GrlR is a negative regulator of bacterial type III secretion.

Target sequence: MTIRNGLYHIRIEMLDAVQGGNQGVMVLRDGTMRGGDSFFFAYGSYTSADGKWKGELTNEEHSPSFDERPVWGRKVVTIGFSGTYTDDTAYGEGIALAGKQSIRFKGNLRLLVPD

The site lay on GrlR's β-strands, where Gly80 and Gly94 sat beside hydrophobic Ile95 and Leu97, with Lys54, Ser82, Ser102 and the loop residue Lys100 offering polar groups. Variants of a 77-residue minibinder were compared at this site. Every structure and binding outcome described here was computed, not measured.

Starting binder: SKEEREVRRKVKKHLELFEEVQDAKITKSKVESIEKVEKPDGTEFHVIVNIIYYYLAKGPGFPPGPEQPRIIQVTIF

The two are predicted to dock like this:
Amino acid sequence: MTIRNGLYHIRIEMLDAVQGGNQGVMVLRDGTMRGGDSFFFAYGSYTSADGKWKGELTNEEHSPSFDERPVWGRKVVTIGFSGTYTDDTAYGEGIALAGKQSIRFKGNLRLLVPD
Amino acid sequence: SKEEREVRRKVKKHLELFEEVQDAKITKSKVESIEKVEKPDGTEFHVIVNIIYYYLAKGPGFPPGPEQPRIIQVTIF
């Protein structure tokens, strides 16, 4: 069983975040990821099998935020992650590399619209 | 100290995750500094770590990358 293709909600929580986090949407399709939020778009790839998945993602600014402190602190962030998934959810932990910052994060995905 | 040992342990776990999710091998690491930062909601540590690492080979035709240095900043709670 591989992770299902579809449109997912995604919530990202950084290790040092006390409240909230970044939320957006992500399309997973046959080993590719594409998605975004109000300020960033994301693209990458993944592999999945037996309830486990692993991948990489690049997150780039498409619109300047009105907040002078963007979520990652940089315009381009590279991300590696691994985790688990069920029939309609996925969980990942990983490292985002934003300039000198090496940021641990957790991500939760929930299937909104299956292919 | 007990506190410093715990911070170093957490940094080690962070580097292990780095290896896993970046498909890399860290061949050398050194904690350069640990800065304790007091905040109203608690204490955190800003740790500067020097690493030397390379990306693993992904199969035939995809050789491992060269060893390269990187300075990273890690926040520990």

## Candidate 1: F18R

Phe18, in the binder's first helix, rested against target Ile95 and Leu97. With arginine there, the design was predicted to bind much more weakly, and no reliable pose emerged. A charged group probably suited this hydrophobic patch poorly.

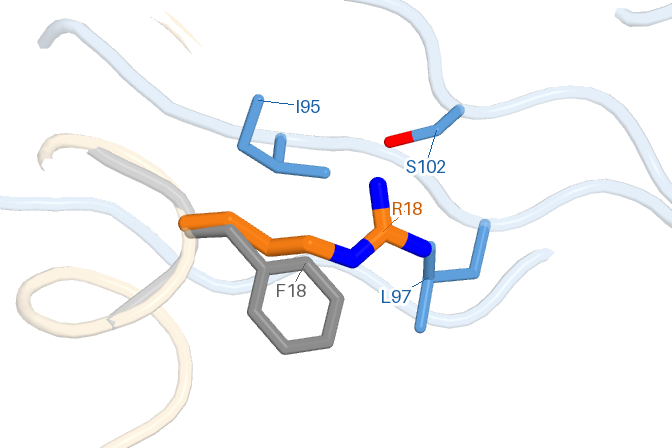
F18R overlaid on the earlier pose, with the old side chain gray, the new one orange, and target Ile95, Leu97 and Ser102 blue. The close-ups each come from a single predicted structure, whose polar contacts are dashed; some don't hold up in repeat predictions, and the text doesn't count them.

## Candidate 2: F18M+V21Y

This pair replaced binder Phe18 and its helix neighbor Val21, which lay against target Gly80, Phe81, Gly94 and Ile95. It was predicted to impair binding severely. No dependable complex was modelled; tyrosine may have been too large for the close approach to the glycines, although methionine could also have contributed.

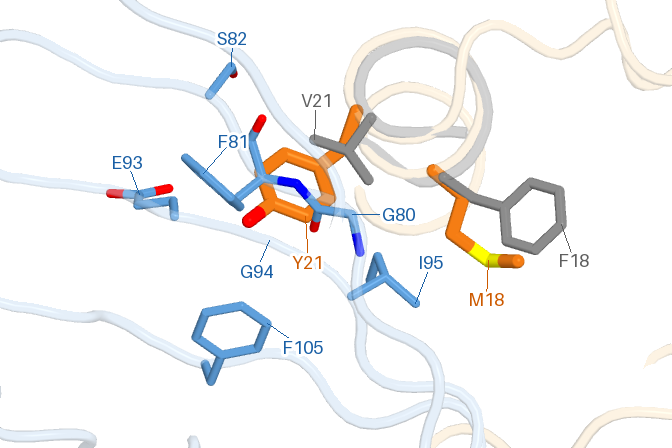
F18M+V21Y overlaid on the earlier pose near target Gly80, Phe81, Gly94 and Ile95.

## Candidate 3: D23I

Asp23, in a binder loop, formed a salt bridge with target Lys54. Isoleucine was predicted to weaken binding greatly and left the pose uncertain, plausibly because it offered the lysine neither charge nor hydrogen bonding.

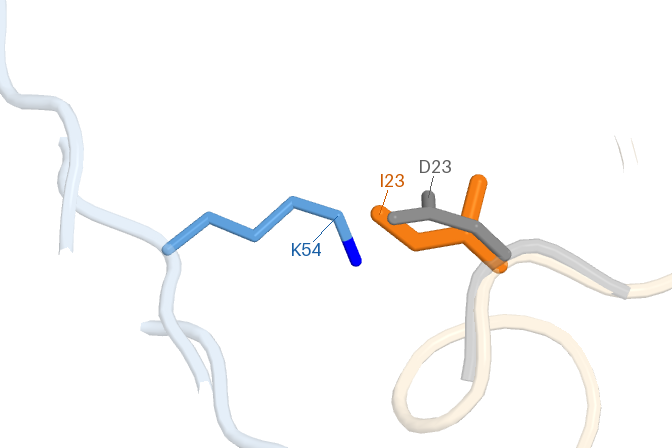
D23I overlaid on the earlier pose beside target Lys54.

## Candidate 4: H14K+I72Q

His14, in the binder's first helix, touched target Ile95, Ser102 and Arg104 and hydrogen-bonded to Ser102. Ile72, in its third strand, met the same serine. The double mutant was expected to be a far weaker binder. It could not be placed reliably, perhaps because the fit around Ser102 was disturbed, but neither mutation was tested alone.

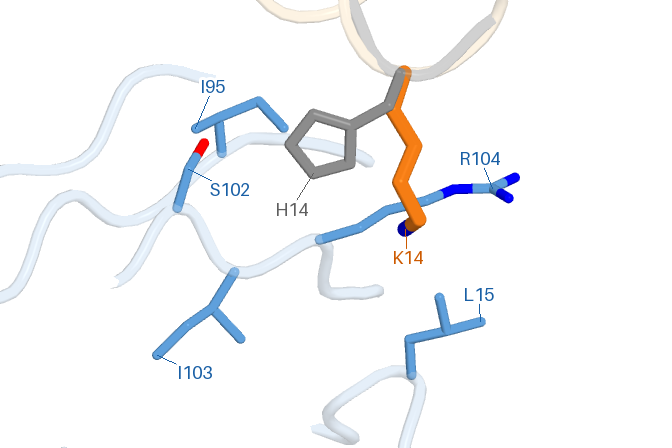
H14K overlaid on the earlier pose near target Ile95, Ser102 and Arg104.

## Candidate 5: V21N

Binder Val21, over target Gly80 and Gly94, became the similarly sized but polar asparagine. This was predicted to weaken binding, and no convincing pose resulted. Burying an amide probably cost more than it returned. The starting binder remained the best design so far.

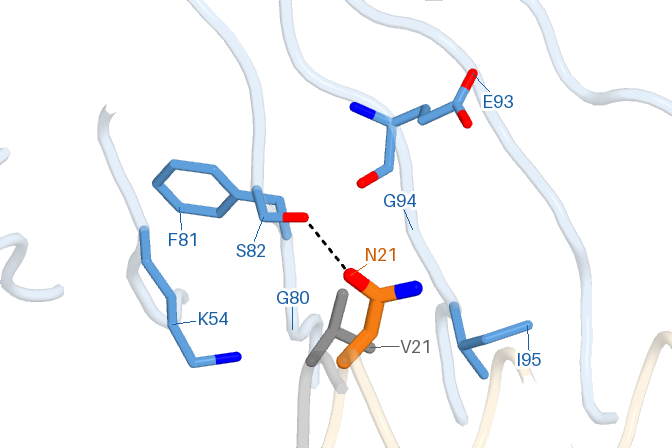
V21N beside target Gly80, Phe81, Gly94 and Ile95.

## Candidate 6: E20H

Glu20, in the binder's first helix, hydrogen-bonded to target Ser82 and, through its backbone, to Lys54. Histidine was predicted to improve binding. It kept both bonds and also leaned against Lys54, although binder Phe18 lost contact with target Ile95. The ring's added packing may explain the gain. E20H was carried forward.

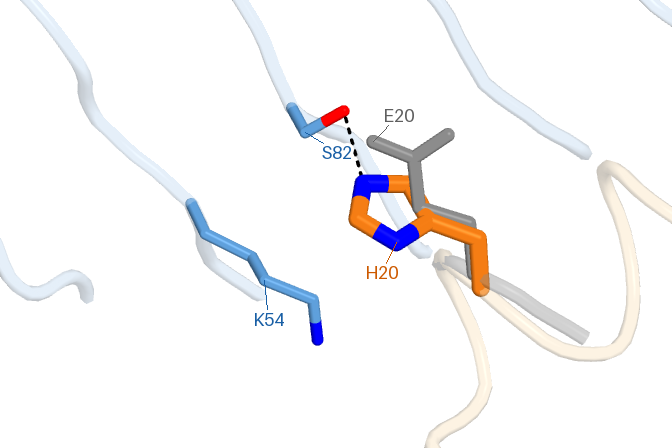
E20H beside target Lys54 and Ser82.

## Candidate 7: Q22F

Gln22, in the same binder helix, only grazed target Ile79, Gly80, Ile95 and Leu97. The phenylalanine variant was predicted to bind much more tightly. Its ring settled against all four, probably burying hydrophobic surface that glutamine had covered poorly.

Elsewhere, binder Phe18 regained target Ile95 while Val21 lost it, and binder His20 and Arg70 gained packing against target Ser82 and Leu97, respectively. Q22F was kept.

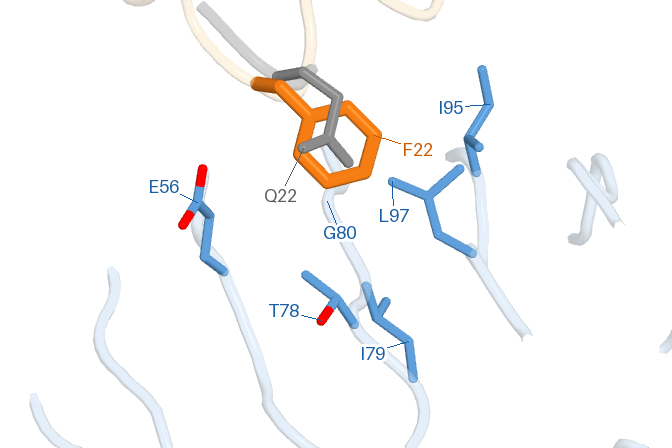
Q22F beside target Ile79, Gly80, Ile95 and Leu97.

## Candidate 8: I71E+F77Q

Ile71, in the binder's third strand, scarcely reached target Lys100, while its terminal Phe77 lay against target Asp16 and Ala17. Together, the mutations were predicted to strengthen binding. Glu71 formed a salt bridge with Lys100, and Gln77 preserved the terminal contacts. The charge pair was a plausible cause, though its contribution was not isolated. Both mutations joined the best design so far.

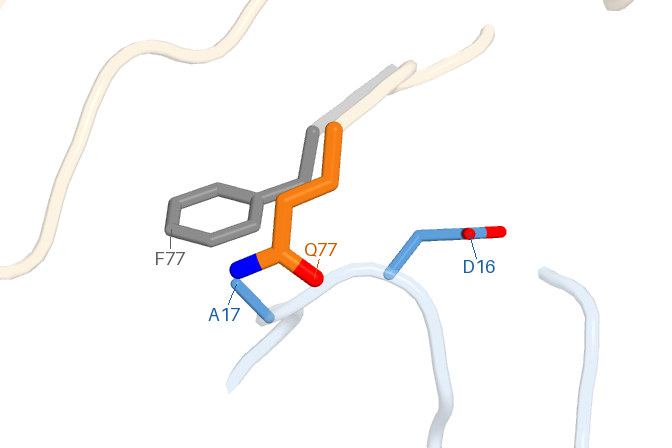
F77Q beside target Asp16 and Ala17.

## Candidate 9: V21R

Binder Val21 now touched target Gly80 and Phe81. Arginine was predicted to impair binding sharply, and the binder had no well-defined placement. A long, charged side chain probably could not be accommodated so close to the target's backbone.

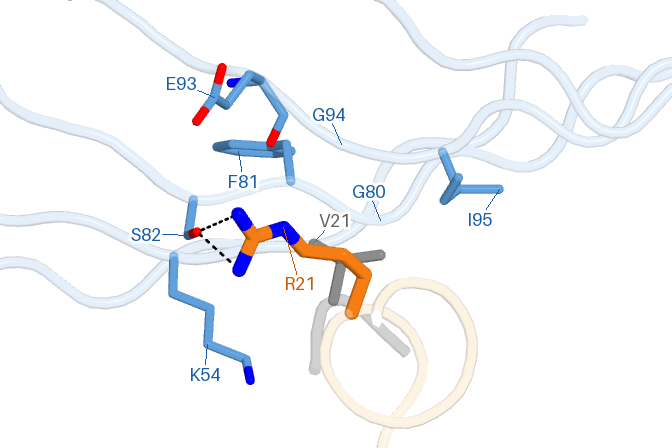
V21R near target Gly80, Phe81 and Gly94.

## Candidate 10: Q73E+T75I

In the binder's third strand, Gln73 made backbone-to-backbone hydrogen bonds with target Lys100 and Ser102 and packed against Lys100; Thr75 touched target Val18. The pair was predicted to leave binding about the same. Glu73 lost the packing but kept the bonds, which require no particular side chain, and Ile75 still met Val18. Neither mutation was retained.

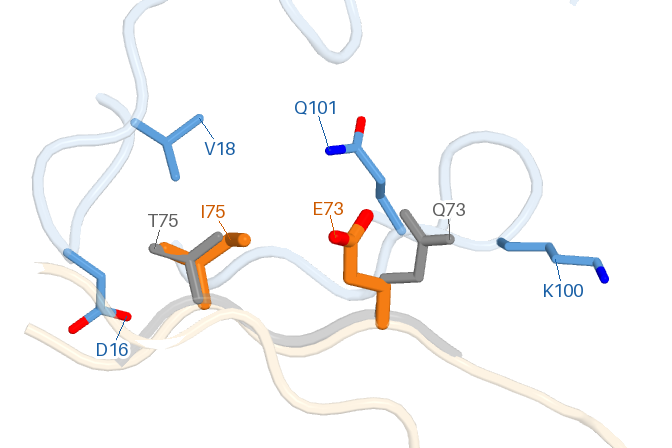
Q73E+T75I near target Asp16, Val18, Lys100 and Gln101.

## Candidate 11: V21Q+E71R

These mutations replaced binder Val21, against target Gly80 and Phe81, and binder Glu71, paired with target Lys100. The candidate was expected to be a much weaker binder. Gln21 made hydrogen bonds to target Lys54, Ser82 and Glu93, but binder His20 lost its Ser82 bond and Lys54 packing, and binder Leu17 lost target Gly94. Arg71 hardly contacted Lys100. Disturbed helix packing and the broken salt bridge probably outweighed the new bonds.

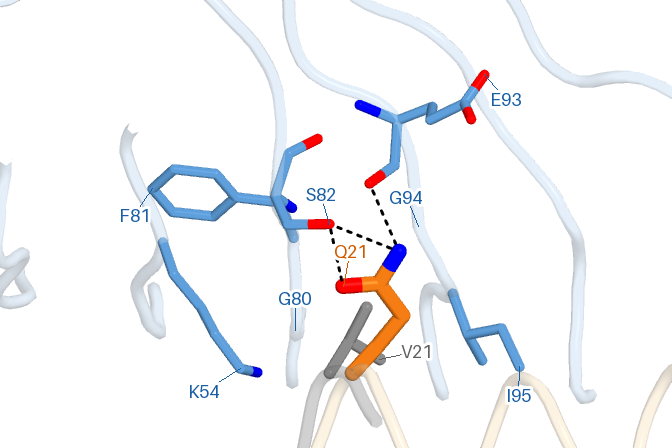
V21Q near target Lys54, Gly80, Phe81, Ser82 and Glu93.

## Candidate 12: V37K

Val37, in the binder's first strand, had no consistent contact with GrlR. Predicted binding was essentially unchanged with lysine. It also made no lasting contact, presumably lying outside the interface, and was not kept.

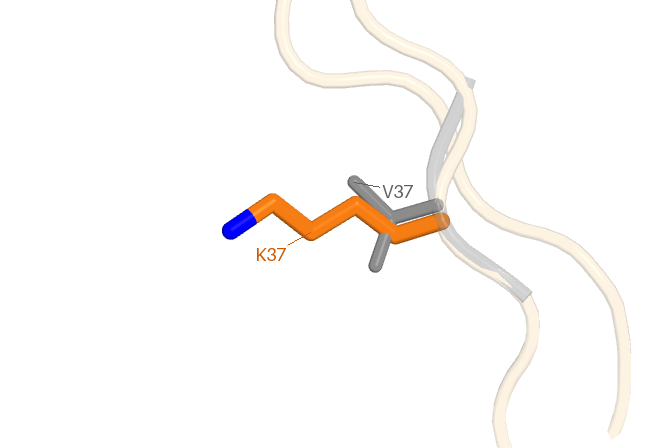
V37K, with no target residue close enough to draw.

## Candidate 13: H14L+Q77N

Binder His14 touched target Ile95 and hydrogen-bonded to Ser102, while binder Gln77 met target Asp16 and Ala17. Replacing both was predicted to weaken binding greatly, leaving no trustworthy pose. Leucine's side chain cannot hydrogen-bond, and together with candidate 4 this suggested a need for histidine, although each case included a second mutation.

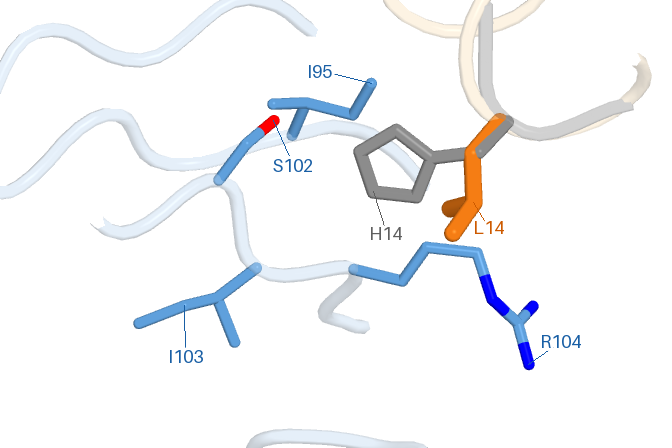
H14L overlaid on the earlier pose near target Ile95, Ser102 and Arg104.

## Candidate 14: D23S+R70W

Binder Asp23 paired with target Lys54, and Arg70, in the binder's third strand, only brushed target Leu97 and Gly99. This candidate was predicted to bind more weakly. Ser23 hydrogen-bonded to Lys54, Trp70 packed against Leu97, and binder His14 reached target Ile103. These contacts apparently did not make up for the lost salt bridge, though the mutations' effects were not separated.

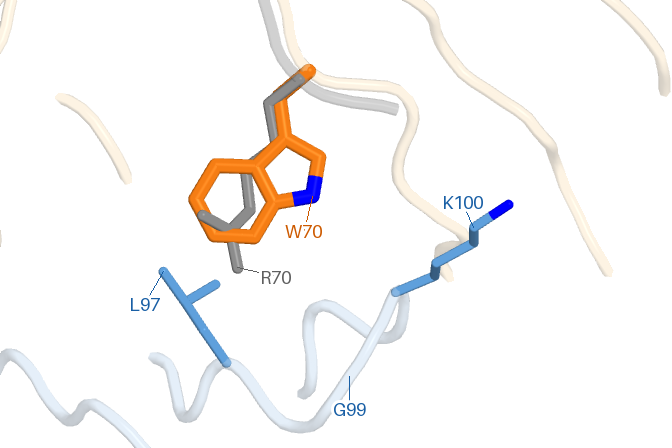
R70W beside target Leu97, Gly99 and Lys100.

## Candidate 15: F18I+Q73Y

Binder Phe18 covered target Ile95 and Leu97, while binder Gln73 paired its backbone with target Lys100 and Ser102. The variant was expected to bind about equally well. Ile18 kept only Ile95, and Tyr73 preserved the backbone bonds. Binder His14, Val21 and Phe22 gained target Ile103, Ile95 and Thr78, respectively, perhaps compensating for the smaller hydrophobic residue. The pair was not adopted.

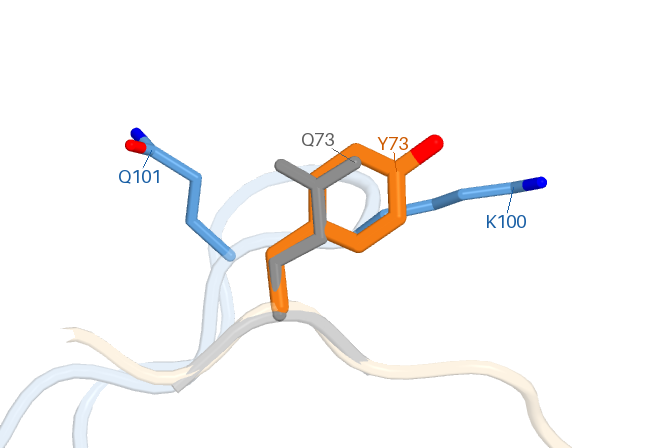
Q73Y beside target Lys100 and Gln101.

## Candidate 16: H20L

Binder His20 packed against and hydrogen-bonded to target Lys54 and Ser82. Leucine was predicted to make little difference to binding. It retained the backbone bond to Lys54 and packing against Ser82, suggesting that histidine's other contacts were dispensable. The earlier gain may therefore have owed something to removing glutamate. His20 stayed.

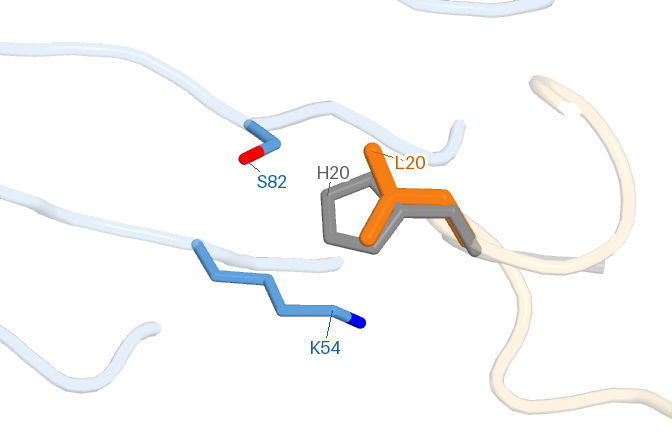
H20L beside target Lys54 and Ser82.

## The final design

Candidate 8, carrying E20H+Q22F+I71E+F77Q, was the best overall and was predicted to bind far more tightly than the start, with a confidently modelled interface.

Final binder: SKEEREVRRKVKKHLELFEHVFDAKITKSKVESIEKVEKPDGTEFHVIVNIIYYYLAKGPGFPPGPEQPREIQVTIQ

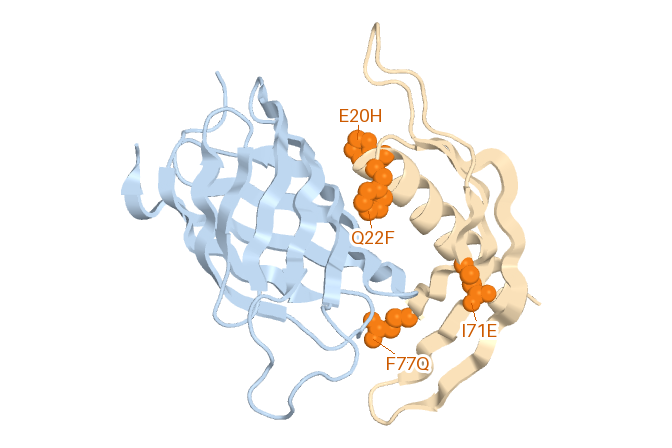
The final complex, with GrlR pale blue, the binder pale orange and side chains differing from the start as orange spheres.

The predictions favored a binder helix with a hydrophobic face: phenylalanine at 22 over target Ile95 and Leu97, compact valine at 21 against target Gly80, and phenylalanine or possibly isoleucine at 18. Binder Leu17 added packing but was never varied. Histidine or leucine served at 20, while histidine appeared preferable at 14, beside target Ser102.

Around this core, they favored acidic residues at binder positions 23 and 71, facing target Lys54 and Lys100, and backbone pairing at binder position 73, where several side chains were tolerated. Threonine or isoleucine at 75 and glutamine at 77 covered the target's Asp16–Val18 loop. They argued against arginine at binder position 18, bulky or polar residues at 21, and giving up either salt bridge.